The target was CheY from Propionispora, a response regulator of the kind that relays chemotaxis signals in bacteria.

Target sequence: MPRILIVDDSRLFRDSLKKMIEPRLSSEYAEAANGIEALEKHRSFQPDIIFTGIVMPPPDGIALLKIISEIDNKAVLVIISALGSQPAVYKECMTAGAFAVLTKPLKHEMILSVINSIQSELKIGV

Its site combined a helical stretch bearing I36, E37, L39, E40, H42 and R43, another bearing A63, K66, I67, E70 and I71, and the loop residues Q46, P58 and P59. The binder was an 84-residue helical minibinder.

Starting sequence: MRRRREIRRAVRIFRRAFRRHRRRGRRFYRRLRRRGRLDRAELLRVMFILAYLAGLGAEEISRIQELFENEEFRRELEDIVFSE

In silico complex, binder last:
């Protein structure tokens, strides 16, 4: 079962995201409310997939992406943010190692599409 | 006095982590050393990477992050990267 870390300051959003993923991919979950918690959880939980927002206290989501990309070359990192449609933000995330950038508000089809892409990349079974 | 003692403790922890885990950050260190300088954002990321490698919990990381505003602490972080 893949291990998914969800990083966002809203518990309601984290729960919503889990419910969107669960029907498609049987997974274990950990959660973090900010970038510092995310680093602690990355070490203890060893996620295969990380979903993170951008706007949060340091390290923000882009810094977090850069940090994790330096210490972990296998985890798949997906940015989810209202800022994701801005070309400069998109480019910075992809250059820093993001697998994908999804723009809020999330739609069910976006999650299905990214999960399919991740499974192909990581050879993860359901 | 207390601040300086905290800096020395944090640096000792980070040097130990750096030596123990050089393999895991091998590309990262080579890249930084080639450049010869780190801007403030890069140095902050170095701090978080060292804290991760040292196994520090979230509360410890938050306390050490407060030291980052101190110029002596930032110089010590650079020294770890460039002298090791």
């Amino acid at each position: 079962m893949p291990r998914i870390l969800i990083v966002d300051d809203s518990r309601l959003f984290r729960d919503s995201l889990k419910k969107m993923i669960e029907p498609r991919l049987s997974s274990e979950y950990a959660e973090a409310a900010n970038g510092i918690e995310a680093l602690e959880k990355h070490r203890s939980f060893q996620p295969d997939i990380i979903f993170t927002g951008i706007v949060m206290p340091p390290p923000d989501g882009i810094a977090l992406l850069k940090i994790i990309s330096e210490i972990d070359n296998k985890a798949v990192l997906v940015i989810i943010s209202a800022l994701g449609s801005q070309p400069a933000v998109y480019k910075e995330c992809m250059t820093a190692g993001a697998f994908a950038v999804l723009t809020k508000p999330l739609k069910h089809e976006m999650i299905l599409s990214v999960i399919n892409s991740i499974q192909s990349e990581l050879k993860i079974g359901v | 006095m207390r601040r300086r003692r905290e800096i020395r403790r944090a640096v000792r922890i980070f040097r130990r982590a750096f030596r123990r885990h050089r393999r895991r950050g091998r590309r990262f260190y080579r890249r930084l050393r080639r450049r010869g300088r780190l801007d403030r954002a890069e140095l902050l990321r170095v701090m978080f990477i060292l804290a991760y490698l040292a196994g520090l919990g979230a509360e410890e990381i938050s306390r050490i992050q407060e030291l980052f505003e101190n110029e002596e602490f930032r110089r010590e972080l650079e020294d770890i990267v460039f002298s090791e």

All structures and outcomes here were computed from a structural model, so they are plausible predictions that no experiment has checked. Every mutation was made in the binder, and each mutant was built on and compared with the best design so far, the incumbent.

## Mutant 1

The mutations R to Y at position 24, F to Y at 28, F to N at 48 and I to V at 61 greatly weakened predicted affinity. Binder F48 had rested against target I36, L39, P58, P59 and I67, a hydrophobic patch probably ill suited to small, polar asparagine. The mutant could not be placed reliably, so its contacts were unknown.

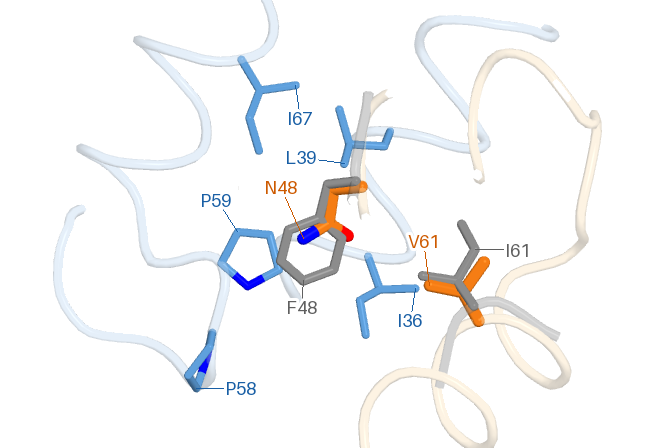
F to N at 48 and I to V at 61 beside target I36, L39, P58, P59 and I67, with old side chains gray, new ones orange and target residues blue. Only one of the repeated predictions is pictured each time, with dashes for its possible hydrogen bonds; a bond that most other predictions lack is treated as absent in the text.

## Mutant 2

Under R to Y at position 27, I to M at 49, L to A at 56 and A to M at 58, predicted affinity fell steeply. Binder residue 49 exchanged target E70 for I67, and A56 gained a backbone hydrogen bond to target R43. Binder M58 lay against target I36, E37 and E40 but lacked alanine's backbone hydrogen bond to E40. The added bulk may have disturbed a close approach.

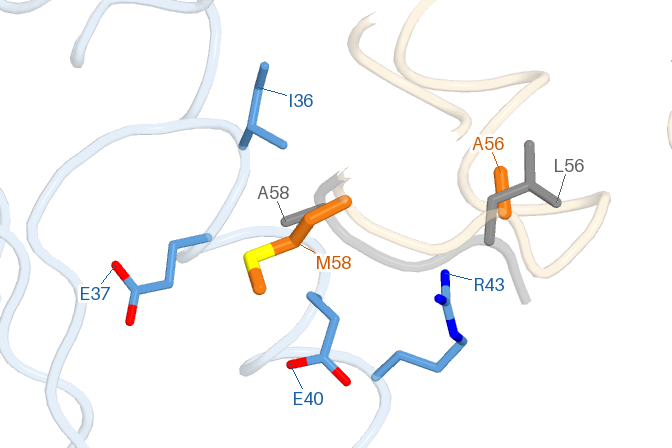
A to M at 58 and L to A at 56, with target I36, E37, E40 and R43.

## Mutant 3

The changes were A to G at position 41, L to F at 53, Q to H at 65 and S to N at 83, and the computed verdict was stabilizing for binding. Binder F53 reached target I71, which leucine had not held, and H65 settled against target P58, which glutamine had only grazed. Both rings plausibly covered nonpolar surface, while residues 41 and 83 made no lasting contact. This mutant became the incumbent.

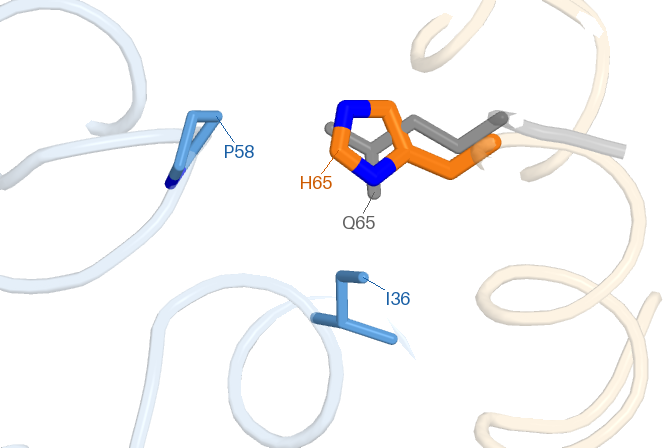
Q to H at 65, with target I36 and P58.

## Mutant 4

The mutations G to A at position 41, G to T at 57, I to M at 61 and H to Q at 65 left predicted affinity about the same. Binder M61 touched target L39 as well as I36, and Q65 traded packing on target P58 for a hydrogen bond to its backbone. Reverting positions 41 and 65 without evident cost hinted that F53 had mattered in mutant 3, though compensation was possible. The incumbent stayed.

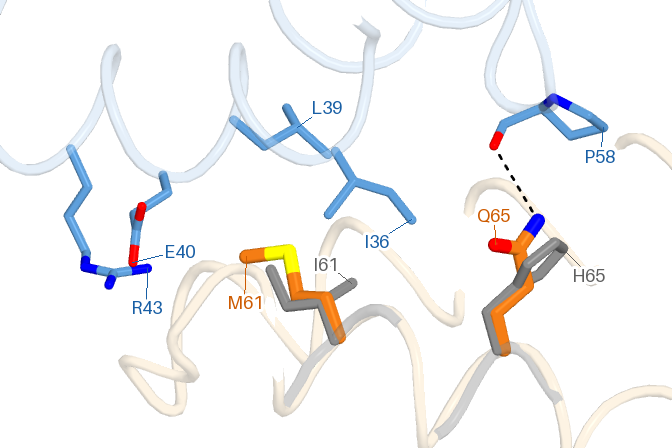
I to M at 61 and H to Q at 65, with target I36, L39 and P58.

## Mutant 5

Under R to A at position 45, G to T at 57, I to M at 61 and H to Y at 65, predicted affinity held roughly steady. Binder R45 had leaned on target K66 and I67, whereas alanine only brushed I67. Relief from charge repulsion with K66 may have offset the lost packing. Binder Y65 covered target P58 as histidine had. Nothing was carried forward.

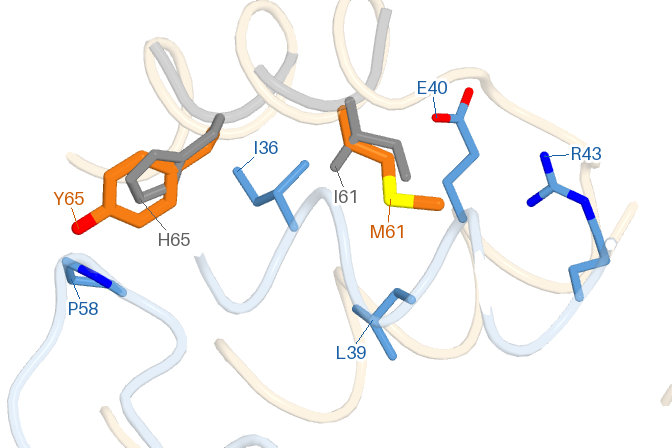
I to M at 61 and H to Y at 65, with target I36, L39 and P58.

## Mutant 6

With F to I at position 48, I to V at 49, I to L at 61 and S to L at 62, the computed verdict was strongly destabilizing for binding. No dependable binding mode emerged. Shrinking the neighbouring residues 48 and 49 of the binder's third helix may have left target I67 and I71 poorly covered.

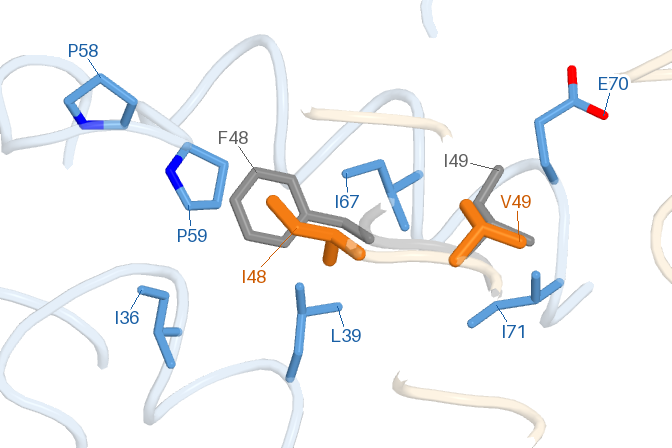
F to I at 48 and I to V at 49, with target I36, L39, P58, P59, I67, E70 and I71.

## Mutant 7

The mutations F to N at position 28, F to I at 48, I to V at 49 and G to N at 57 sharply weakened predicted affinity. Binder I48 kept target P59 and I67 but lost I36, L39 and P58, suggesting that isoleucine could not span the patch. Binder V49 touched target I67 instead of E70 and I71. In the binder's second helix, N28 scarcely reached target E70, and R31 lost its salt bridge to that residue.

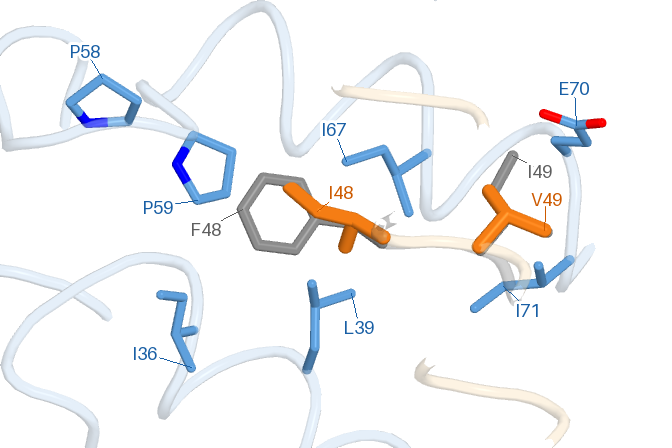
F to I at 48 and I to V at 49, with target I36, L39, P58, P59, I67 and I71.

## Mutant 8

Under Y to D at position 52, F to I at 53, A to K at 58 and H to D at 65, predicted affinity dropped far, and the binder's placement became uncertain. Binder Y52 had hydrogen-bonded to target H42 and packed against H42, R43 and I71. Short, charged aspartate was unlikely to replace that ring.

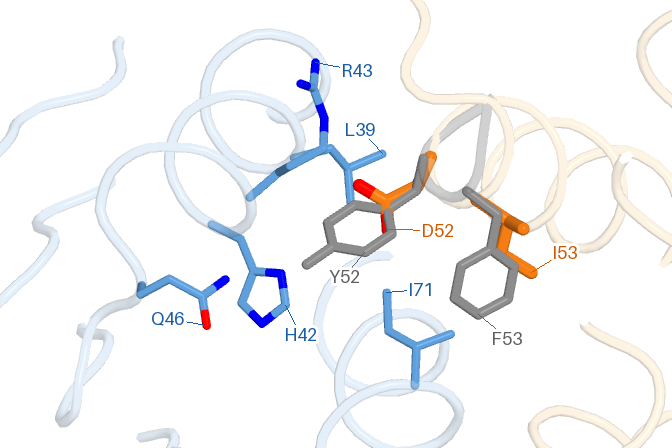
Y to D at 52 and F to I at 53, with target H42, R43 and I71.

## Mutant 9

The changes were F to N at position 28, F to Y at 48, Y to L at 52 and S to F at 62, and the modelled verdict was strongly destabilizing. The complex was too uncertain to read. Binder Y48 may have pushed a hydroxyl into the hydrophobic patch, while L52 had none to offer target H42.

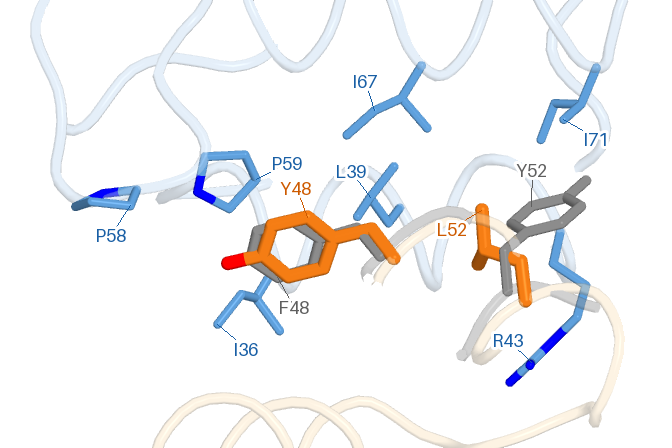
F to Y at 48 and Y to L at 52, with target I36, L39, R43, I67 and I71.

## Mutant 10

The mutations L to V at position 44, Y to F at 52, A to N at 58 and I to W at 61 greatly weakened predicted affinity, leaving no trustworthy pose. Binder F52 lacked the hydroxyl suited to target H42, and larger residues at 58 and 61 may have crowded target E40 and I36.

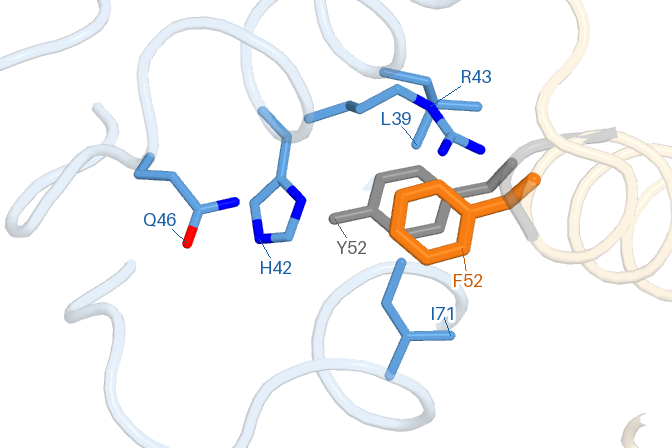
Y to F at 52, with target L39, H42, R43, Q46 and I71.

## Mutant 11

Under G to E at position 55, G to A at 57, A to T at 58 and I to P at 61, predicted affinity fell a long way. Binder E55 gained packing on target R43, but T58 lost target I36, E37 and the backbone hydrogen bond to E40. Proline still touched target I36, yet may have distorted the binder's fourth helix.

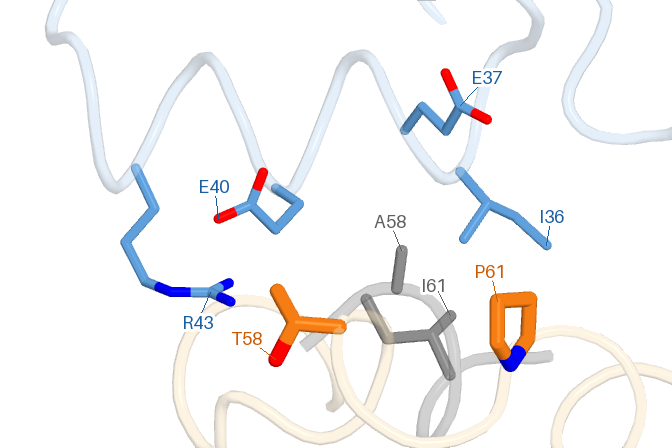
A to T at 58 and I to P at 61, with target I36, E37, E40 and R43.

## Mutant 12

With F to I at position 48, Y to W at 52, I to L at 61 and S to I at 62, the computed verdict was strongly destabilizing. The model found no convincing arrangement. Both rings that had faced the target from binder positions 48 and 52 were replaced, and tryptophan may have been too broad beside target H42 and R43.

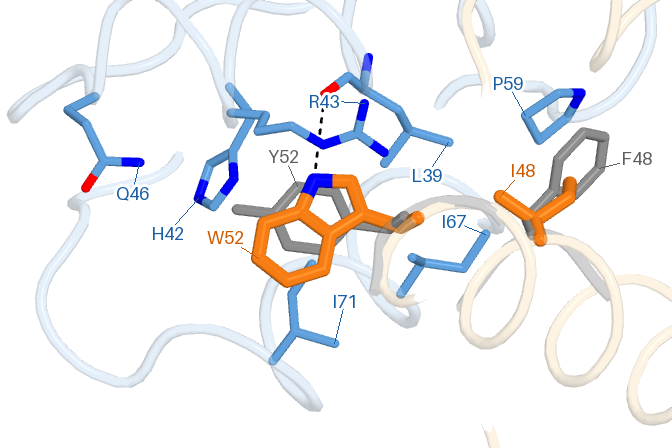
Y to W at 52 and F to I at 48, with target H42, R43, P59, I67 and I71.

## Mutant 13

The mutations F to L at position 14, G to A at 25, L to I at 38 and I to M at 61 improved predicted affinity. Long, flexible methionine extended the binder's reach from target I36 to L39. However, it had done so in mutants 4 and 5 without a net gain. Binder A25 only skimmed target E70, and residues 14 and 38 made no stable contact, so the contacts did not fully explain the result. This mutant became the incumbent.

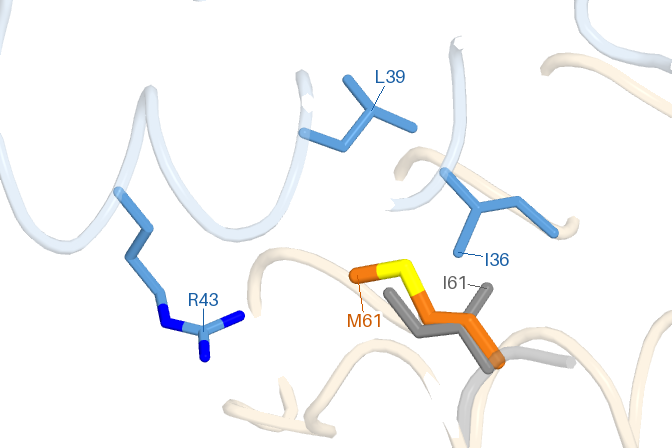
I to M at 61, with target I36, L39 and R43.

## Mutant 14

Under R to Y at position 24, F to L at 48, A to D at 58 and S to N at 62, predicted affinity went down sharply. Binder L48 kept much of the patch but lost target P58. Binder D58 gave up the backbone hydrogen bond to target E40 and brought a negative charge beside it, probably causing repulsion. Binder F28 and R31 also lost their hold on target E70.

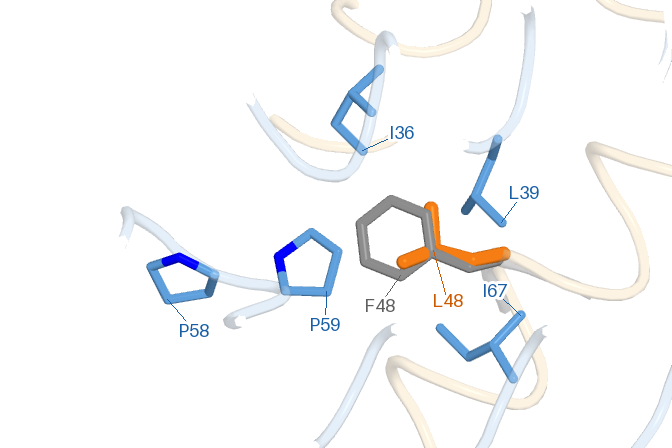
F to L at 48, with target I36, L39, P58, P59 and I67.

## Mutant 15

The changes were F to L at position 48, F to V at 53, G to V at 55 and M to Y at 61, and the computed verdict was strongly destabilizing. Binder L48 again missed target P58, V53 lost target I71, and V55 packed against target R43 without glycine's backbone hydrogen bond. Binder Y61 added contact with target E40, apparently too little to compensate.

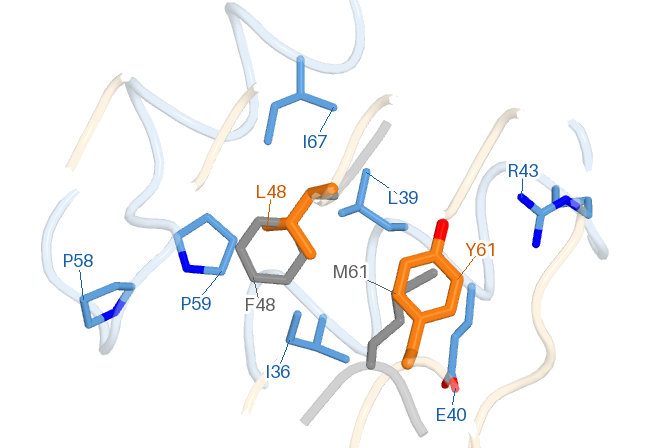
F to L at 48 and M to Y at 61, with target I36, L39, E40, P58 and I67.

## Mutant 16

The mutations F to I at position 28, R to Y at 31, Y to F at 52 and F to S at 53 weakened predicted affinity. Binder I28 added a backbone hydrogen bond to target E70, but Y31 lost the salt bridge. Binder F52 kept packing on target R43 and I71 while losing L39, H42 and its hydrogen bonds, and S53 lost target I71. The surviving ring at 52, with F48 intact, may have limited the damage.

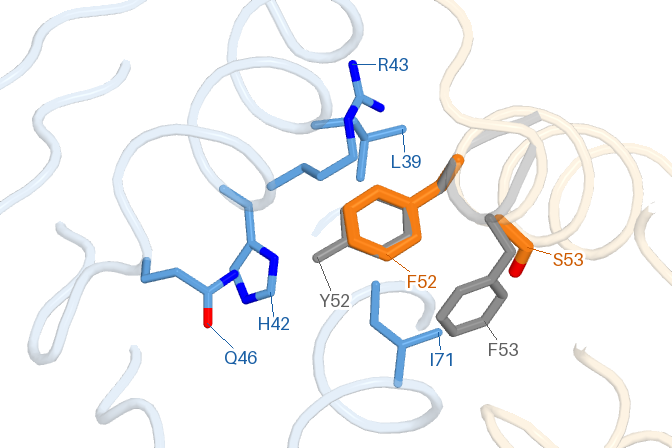
Y to F at 52 and F to S at 53, with target L39, H42, R43 and I71.

## Mutant 17

Under F to L at position 28, R to Q at 45, F to M at 48 and I to V at 49, predicted affinity fell steeply. Binder Q45 removed the like-charge pairing with target K66 and hydrogen-bonded to its backbone. Yet M48 held only target L39 and I67, and V49 lost I67. The thinner hydrophobic packing probably outweighed the polar gain.

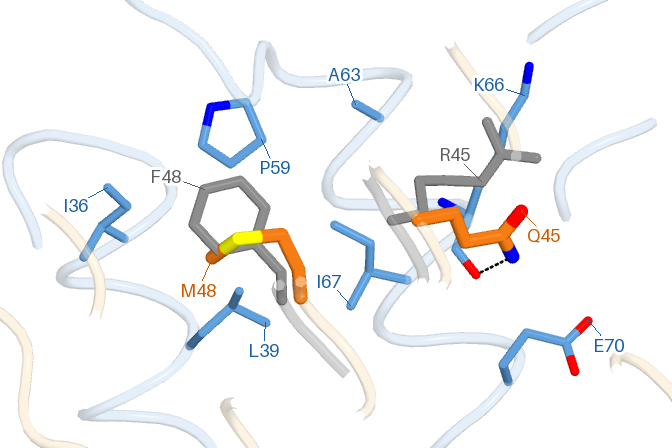
F to M at 48 and R to Q at 45, with target I36, L39, P59, K66 and I67.

## Mutant 18

With R to I at position 27, R to Y at 31, F to M at 48 and M to L at 61, the computed verdict was strongly destabilizing. Binder M48 again lost target I36, P58 and P59, and L61 fell short of target L39. The salt bridge to target E70 and backbone hydrogen bonds to R43 and E40 also disappeared, and new contacts from binder H65 apparently did not make up for them.

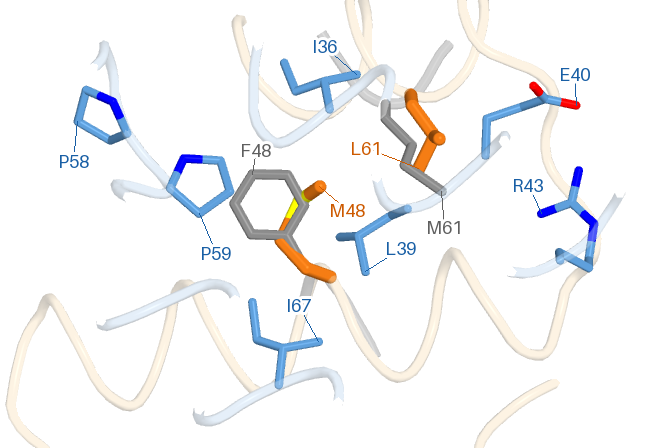
F to M at 48 and M to L at 61, with target I36, L39, P58, P59 and I67.

## What the target wanted

The best design was mutant 13, which also carried the mutations of mutant 3. It was predicted to bind far better than the start, with a confidently modelled interface.

Final sequence: MRRRREIRRAVRILRRAFRRHRRRARRFYRRLRRRGRIDRGELLRVMFILAYFAGLGAEEMSRIHELFENEEFRRELEDIVFNE

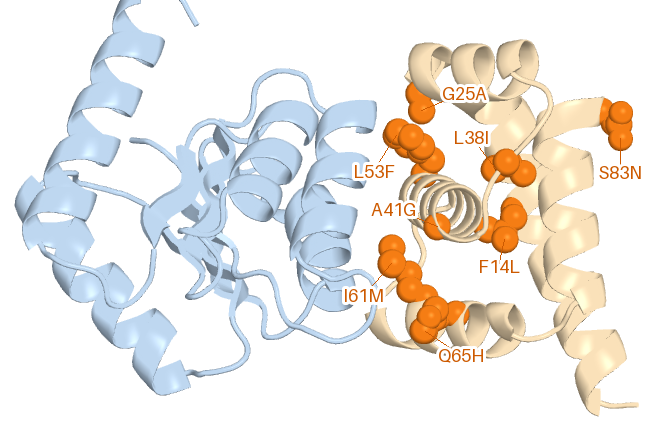
The final complex, with the target pale blue, the binder pale orange and side chains that differ from the start as orange spheres.

Because mutations came in groups, each positional preference was an inference. The predictions most consistently favored phenylalanine at binder position 48, spanning target I36, L39, P58, P59 and I67, and tyrosine at 52, packing around target R43 and hydrogen-bonding to H42. They also favored binder I49 and F53 over target I71, and binder F28 with positively charged R31 at target E70.

Around the binder's fourth helix and preceding loop, they favored small residues at 55 and 58, whose backbones bonded to target R43 and E40, and methionine or isoleucine at 61 against target I36. Binder positions 45 and 65 appeared more tolerant. The predictions argued against replacing the rings at 48 or 52, shortening 49 or 53, and placing bulk or negative charge at 58, beside target E40.